# Side-chain replacements in a minibinder against tagatose 1,6-diphosphate aldolase

A surface that mixes oily and charged side chains poses a double problem: a binder must cover the nonpolar groups without stranding a charge away from water. The site considered here, on tagatose 1,6-diphosphate aldolase from Bacilli, is such a surface, built from helices and neighbouring loops.

Target sequence, possibly one domain of the enzyme: MLVFEELTQFSSSILLDPEFGLPASRARDEQCGLLWAYEKTGYDTRSTSRLPDCLVEWSVKQLKEAGADAIKFLLYYDVDGDQYVNLQKHAYIEGLGSECQAEGLPFFLEILSYDETIEDNASVEFAKVKPRKVNEAMKVFSDERFGVDVLKVELPVNMNFVEDFGTGEVVYTKEEAVEYFRQQEASTHLPYI

Starting minibinder, 63 residues: SDGTVEYAKLPDGTTVVILEKDDITYVYVDGILYIIDDDGVIEEPVDLDPHEMLYEMAKEAQQ

Computed backbone of the complex, before any changes:
């Protein structure tokens, strides 16, 4: 039996940015932990590499001492992107996951997909590659080396391009969209939201 | 685009789909849809698996 408040803990938790100290959780109950964002506010998404941009003045240990119950990081990732950029992203996430494990804090990794050659993630061009970008990134960061405890991810399809939903070009049938949701679940052993 | 949808695979393997729209919360678990508003909770069995439910909720959220 699933408890509704456990769901709101993972899916509706408000992230506190240590620079701003925002206490605006939607609903914090006795079982709901403080989830702490490790990425900088205003993360620049226009860079083709979209390298990790973290709080340089804060360690995971310091955040734990400040009351964090978990660490969340937002990573922009293109599974087909430049190999050297991706090596840097892999090294960064592995290091952050190792620090979270050392401090005994859960590590939530949010992955936002993109393609370095496609400027508009809302485009039909991106919709065609989105299922692969999302699902393969989940496979990558499910490796034990990264120490990720929970993934936060996108839907693997852009619903605006499903056959009975959008007003323009169709990229997916209903059956294909549902199958991509099934493939998403099969892409990881980790819990995700 | 005034609704939000979440799909959660919990640590115990349970899957949950949540739609929040127009001050109503819809929660799907194990073939049962819970409809939650100011007046209380209604339970309705549904013949959809979680991925089919995610599709329907995602569609509703974007209307």
């Amino acid at each position: 039996m699933l408890v509704f408040e456990e769901l709101t803990q993972f899916s509706s938790s408000i992230l506190l940015d240590p620079e701003f100290g925002l206490p605006a959780s939607r609903a914090r109950d006795e079982q709901c932990g403080l989830l702490w964002a490790y990425e900088k506010t205003g993360y620049d998404t226009r860079s083709t590499s979209r390298l990790p941009d973290c709080l340089v003045e804060w360690s995971v240990k310091q955040l734990k001492e400040a009351g964090a119950d978990a660490i969340k990081f937002l990573l922009y990732y293109d599974v087909d992107g430049d190999q050297y950029v991706n090596l840097q992203k892999h090294a960064y996430i592995e290091g952050l996951g190792s620090e979270c494990q050392a401090e005994g804090l859960p590590f939530f990794l949010e992955i936002l997909s993109y393609d370095e050659t496609i400027e508009d993630n809302a485009s039909v061009e991106f919709a065609k590659v989105k299922p692969r970008k999302v699902n393969e990134a989940m496979k990558v960061f499910s490796d034990e080396r990264f120490g990720v405890d929970v993934l936060k991810v996108e839907l693997p399809v852009n619903m605006n391009f499903v056959e009975d939903f959008g007003t323009g070009e169709v990229v997916y049938t209903k059956e294909e969209a549902v199958e991509y949701f099934r493939q998403q679940e099969a892409s990881t052993h980790l819990p995700y939201i | 685009s005034d609704g939000t949808v979440e799909y959660a695979k919990l640590p115990d393997g349970t899957t949950v789909v949540i739609l929040e729209k127009d001050d109503i919360t819809y929660v799907y678990v194990d073939g049962i849809l819970y409809i939650i508003d100011d007046d209380g909770v209604i339970e309705e069995p549904v013949d959809l698996d979680p991925h089919e439910m995610l599709y329907e909720m995602a569609k509703e959220a974007q209307q």

All structures and binding outcomes described here are computed predictions, not measurements.

The binder meets the target with a set of strands and a helix. Its first strand runs beside target P191, Y192 and I193, while its helix lies across target M159, F165 and F181, with charged K174, R182 and E185 nearby. Each mutant is made from the best design so far, called the parent, and compared with it. Replacements always refer to the binder.

## D49→Q and Y55→M

Per the model, D49→Q with Y55→M probably impairs recognition of the target severely. In the parent, loop residue D49 forms a salt bridge with target R182, and helix residue Y55 lies among target M159, V162, K174, A177, V178 and F181. Glutamine lacks the charge and methionine the broad ring, so either could be responsible. The mutant cannot be placed reliably on the target, and the parent stays.

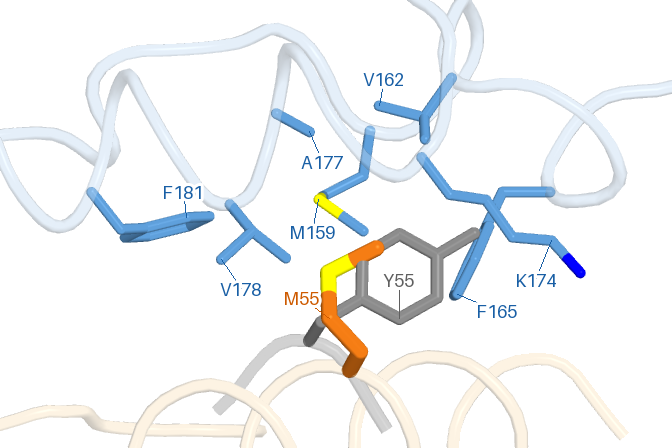
Y55→M beside target M159, V162, V178 and F181, with the old side chain gray, the new one orange and target residues blue. Throughout, dashed lines are the polar contacts of just the one model drawn; some don't hold up in repeat predictions, and the text doesn't count them.

## Y55→K

If we introduce Y55→K alone, we can expect much looser binding. No dependable complex emerges, and the mutant is set aside. Lysine presumably cannot fill the largely nonpolar space around the tyrosine ring, and it would bring a positive charge toward target K174.

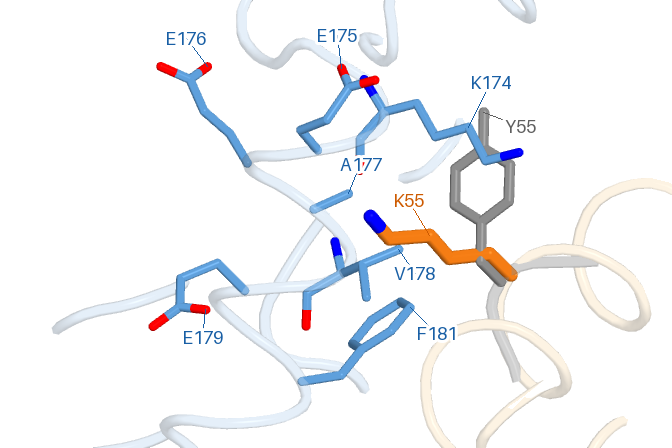
Y55→K, laid onto the parent's pose, near target K174, A177, V178 and F181.

## Y7→N and V27→T

Scoring Y7→N with V27→T suggests much better predicted binding. On the first strand, Y7 hydrogen-bonds to target E185 and rests against Y192, whereas asparagine only grazes target L155, Q184, Y192 and I193. On the third strand, threonine loses valine's marginal contact with target L7. Binder H51, meanwhile, gains packing against target E185.

Removing the bulky tyrosine may let its neighbours settle more closely, although the effects of the two replacements cannot be separated. Both pass into the new parent.

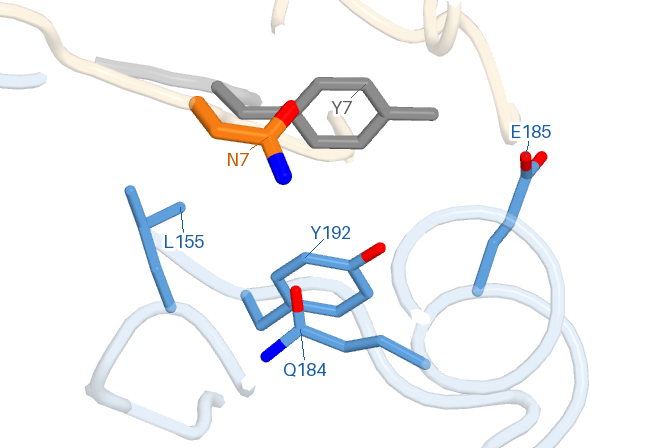
Y7→N beside target L155, Q184, E185 and Y192.

## I36→W and Y55→L

Per the model, I36→W with Y55→L probably weakens recognition greatly. The parent's I36, on the fourth strand, touches target F4, and its Y55 is surrounded by target residues including V162, F165 and F181. The mutant has no trustworthy placement. Tryptophan may be too large, or leucine, though nonpolar, may be a poor substitute for a flat ring. Neither is kept.

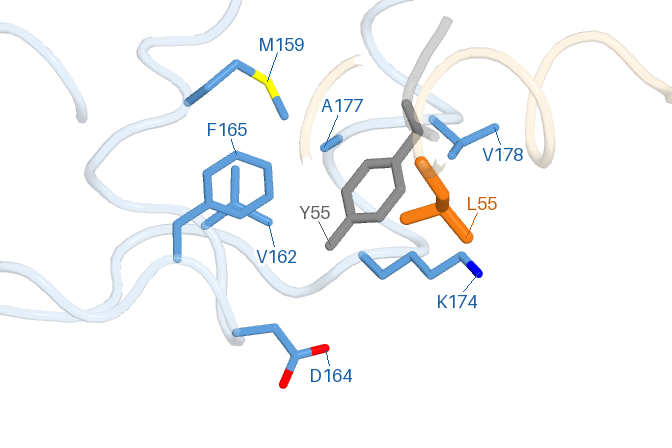
Y55→L, laid onto the parent's pose, among target M159, V162, F165 and V178.

## V29→I and L54→V

With V29→I and L54→V introduced, we can expect steady binding. Position 29, on the third strand, has no lasting target contact with either side chain. In the helix, L54 touches target L155 and F181, and the shorter valine retains only F181. The reach to L155 therefore seems dispensable, but the parent is retained.

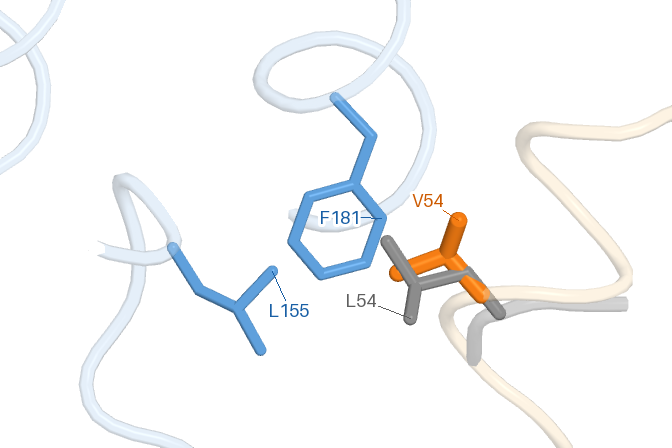
L54→V beside target L155 and F181.

## T15→M

Scoring T15→M points to better predicted binding. Threonine, on the second strand, hydrogen-bonds to target E185; methionine instead lies against both E185 and Y192. A surface hydrogen bond competes with water and may be worth little, so a flexible nonpolar chain that reaches an aromatic ring is plausibly the better bargain. M15 joins the parent.

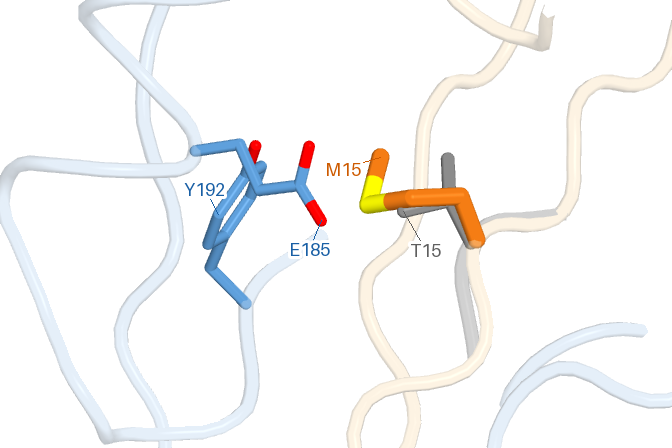
T15→M, with the old binder laid onto the new pose, beside target E185 and Y192.

## H51→E and K59→W

According to the model, H51→E with K59→W probably impairs recognition sharply. Helix residue H51 lies against target F181, R182 and E185 and hydrogen-bonds to E185. Glutamate keeps the contacts with F181 and R182 but loses E185, as might be expected of two acids.

Farther along the helix, tryptophan adds target D164 to lysine's contact with F165. Binder K9 gains a salt bridge to target E185, while binder Y55 loses target M159 and A177. Either replacement could contribute, and both are dropped.

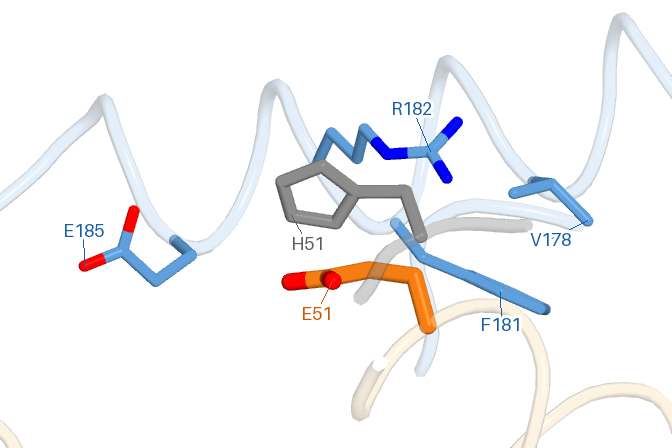
H51→E beside target V178, F181, R182 and E185.

## M15→T and Q62→F

If we introduce M15→T and Q62→F, the prediction is looser binding. Position 15 trades its packing for the earlier hydrogen bond to target E185. At the helix end, phenylalanine touches target G166 as well as F165, which glutamine already reaches. Binder L54 loses target L155, and binder Y55 loses target M159 and A177. Undoing the favourable methionine may be explanation enough, leaving the effect of F62 uncertain. The parent stands.

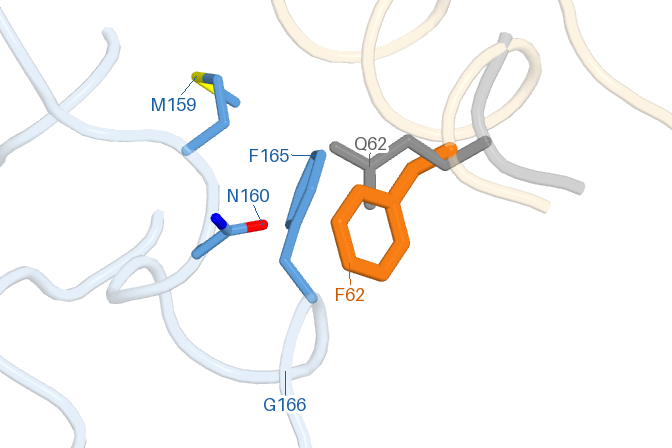
Q62→F near target M159, N160, F165 and G166.

## L10→T and V16→Q

Scoring L10→T with V16→Q suggests essentially unchanged predicted binding. In the parent's first two strands, L10 only brushes target P191 and V16 has no regular partner. The binder shifts in the mutant, and both new side chains meet target F4, while binder Y55 loses target M159 and A177. Gains and losses may cancel, and neither replacement is adopted.

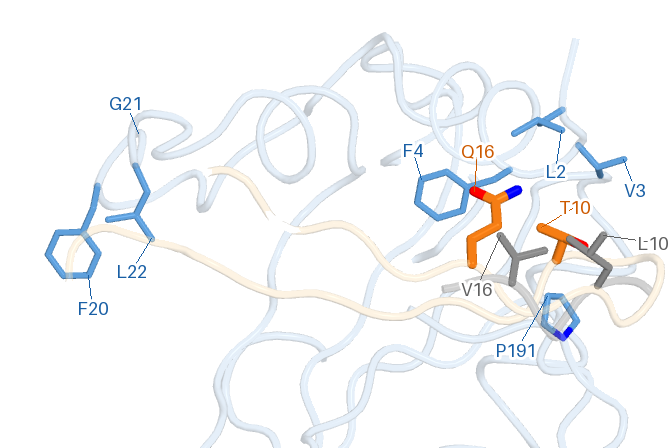
L10→T and V16→Q with target F4, F20 and P191.

## I18→T and H51→D

Per the model, I18→T with H51→D probably damages recognition badly. On the second strand, threonine gives up isoleucine's contact with target I14. Aspartate still touches target F181 and R182, but puts a negative charge near E185, where histidine offers a hydrogen bond. The binder moves, and its A8 leaves target I193. Repulsion is a reasonable inference, though lost packing may matter too. The parent is kept.

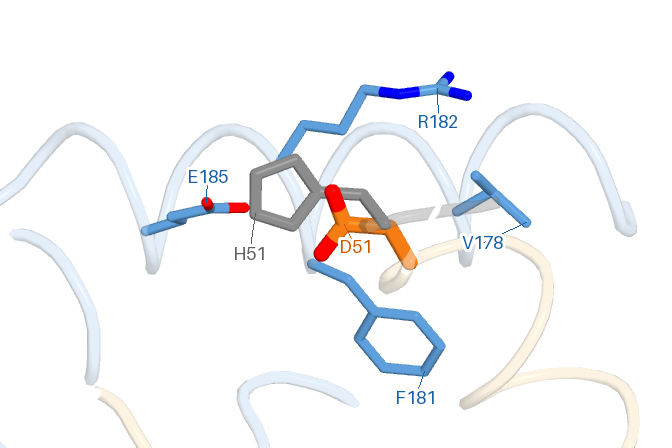
H51→D beside target V178, F181, R182 and E185.

## A58→L and K59→L

If we introduce A58→L and K59→L, we can expect tighter binding. In the helix, A58 touches target M159 and F165, and leucine extends that reach to L155. Position 59 stays against target F165, now without a charge. Binder Y55 gains packing with target D164 and F181, as does binder K9 with target E185, although binder L54 loses target L155 and Y55 loses target M159.

The leucines probably cover this nonpolar patch more fully. Both enter the parent.

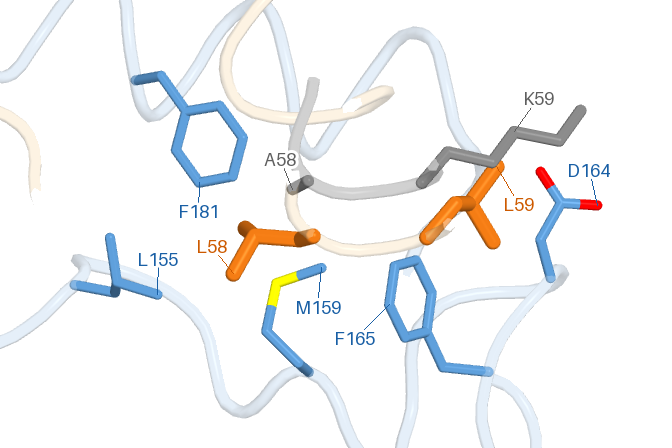
A58→L and K59→L among target L155, M159, D164, F165 and F181.

## K9→Y and L59→Y

Scoring K9→Y with L59→Y indicates poorer predicted binding. On the first strand, K9 hydrogen-bonds to the backbone of target E185 and T188 and pairs its own backbone with that of Y192. Tyrosine lies against target P191 and Y192 and bonds to the Y192 backbone, but the links to E185 and T188 disappear.

Binder Y59 touches target D164 in addition to F165, the binder shifts, and its P11 loses target P191. Loss of the lysine's anchoring is a plausible cause, though it is not tested alone. The parent remains.

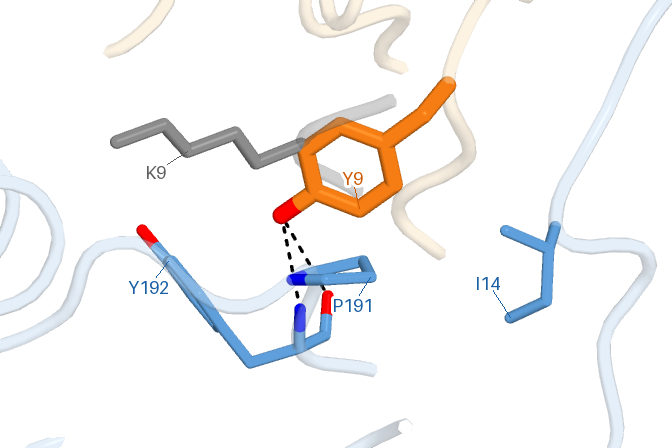
K9→Y, with the old binder laid onto the new pose, near target I14, P191 and Y192.

## E6→R and Y34→F

Per the model, E6→R with Y34→F probably leaves recognition intact. E6, on the first strand, touches target S12, and Y34, on the fourth, touches target F4. Neither new side chain holds a persistent contact, which suggests that these interactions contribute little. The parent is unchanged.

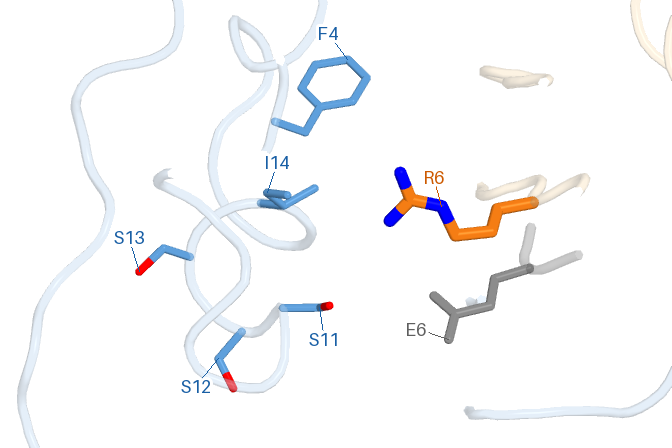
E6→R near target F4, S11, S12, S13 and I14.

## T27→I and L59→K

On introducing T27→I and L59→K, we can expect binding to hold steady. In this parent T27 touches target F4, whereas isoleucine meets target L7. Lysine preserves the contact with target F165, although binder Y55 loses packing with target D164, A177 and F181. Tolerance of lysine hints that L58 matters more than L59, but I27 could be masking a loss. Neither replacement is carried forward.

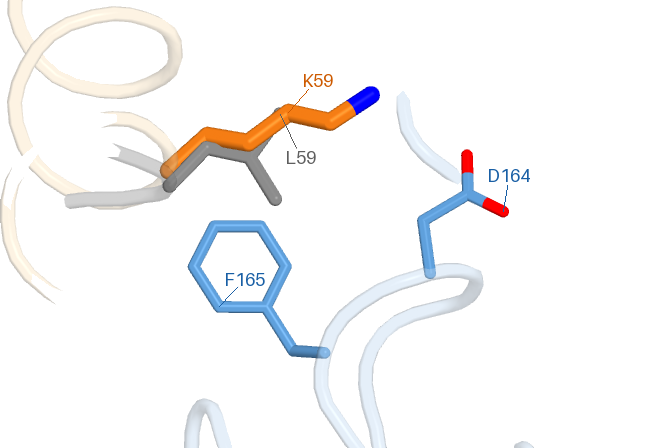
L59→K beside target D164 and F165.

## E6→R

Scoring E6→R by itself suggests little change in predicted binding. The contact with target S12 is again lost, and the binder shifts. Since even a charge reversal is tolerated, this position seems to ask little of its side chain. The parent keeps E6.

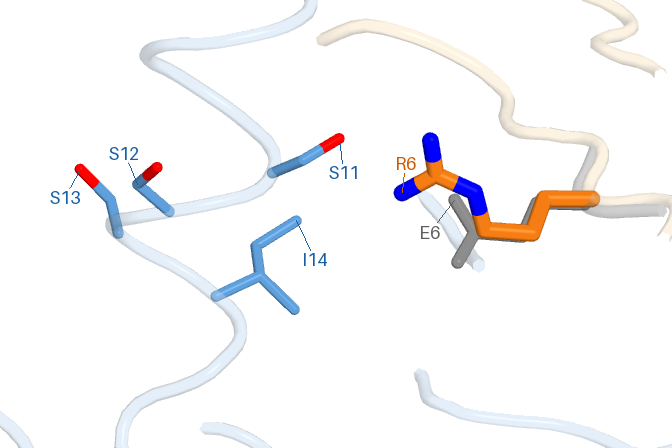
E6→R beside target S11, S12, S13 and I14.

## E6→Q and P11→Y

Per the model, E6→Q with P11→Y probably impairs recognition severely. The parent's E6 touches target S12, and its loop residue P11 fits against target F20 and P191. The mutant yields no reliable complex. Because position 6 tolerates arginine, suspicion falls on replacing the compact, rigid proline with a large aromatic residue, though that change is not isolated. Both are discarded.

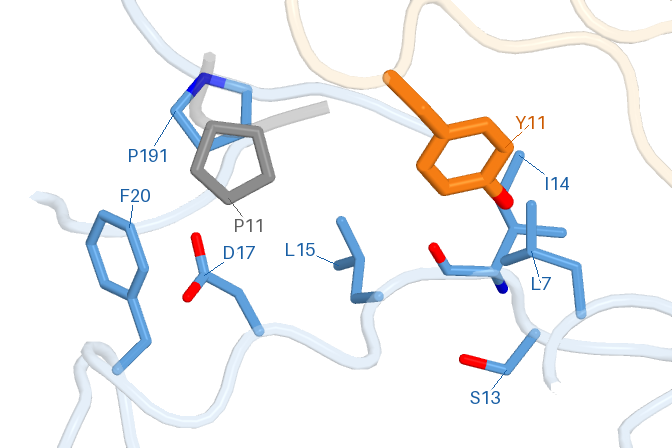
P11→Y, laid onto the parent's pose, near target I14, L15, F20 and P191.

## V29→L and D49→E

If we introduce V29→L and D49→E, the prediction is much looser binding. V29 makes no sustained target contact, while D49 pairs with target R182. With no credible placement for the mutant, contacts cannot explain the result. Glutamate's extra methylene might spoil the geometry of the salt bridge or loop, or leucine might disturb the binder's own fold. The parent stays.

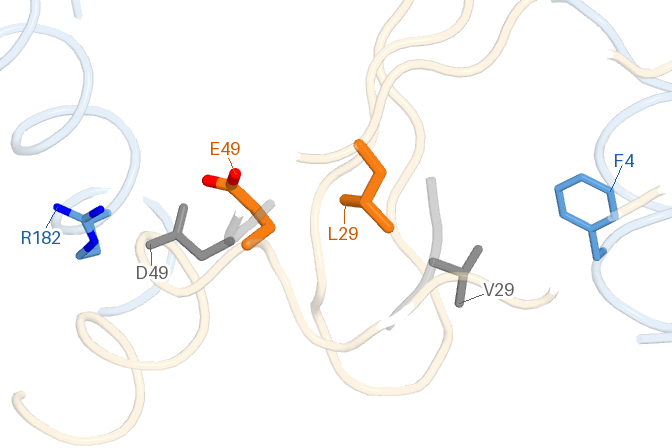
D49→E and V29→L, laid onto the parent's pose, with target F4 and R182.

## The design with Y7→N, T15→M, V27→T, A58→L and K59→L

The best design overall carries these five replacements. It is predicted to bind far better than the start, and its interface is modelled with confidence.

Final sequence: SDGTVENAKLPDGTMVVILEKDDITYTYVDGILYIIDDDGVIEEPVDLDPHEMLYEMLLEAQQ

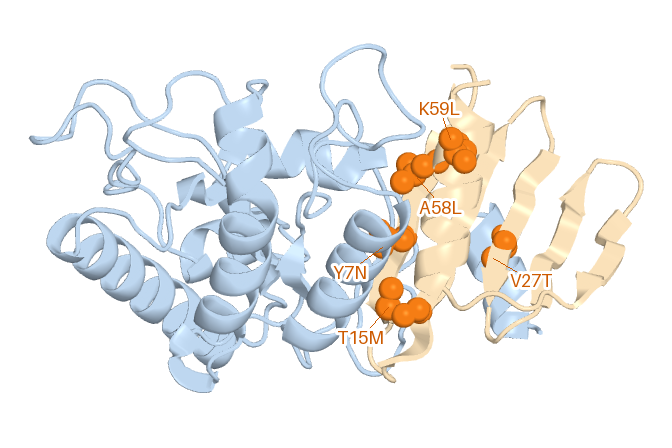
The whole final complex, with the target pale blue, the binder pale orange and side chains that differ from the start as orange spheres.

On the binder helix, the predictions favour a nonpolar face centred on tyrosine at 55, whose ring lies among target V162, F165, V178 and F181 and which hydrogen-bonds to D164. Leucines at 58 and 59 together cover target L155, M159 and F165, while positions 54 and 59 allow some latitude. Polar partners border this face: binder H51 for target E185, binder D49 for target R182 and, though never varied, binder E56 for target K174.

On the strands and adjoining loop, the predictions favour methionine at 15, asparagine at 7 paired with threonine at 27, lysine at 9 to bond with the target backbone, and proline at 11. Binder I36 supplies packing against target F4 and T8, and position 6 appears permissive.

The clearest thing to avoid is lysine at 55. With less certainty, because they occur in paired replacements, the predictions also disfavour aliphatic residues at 55, acids at 51, large aromatics at 9, 11 or 36, and longer substitutes for aspartate at 49.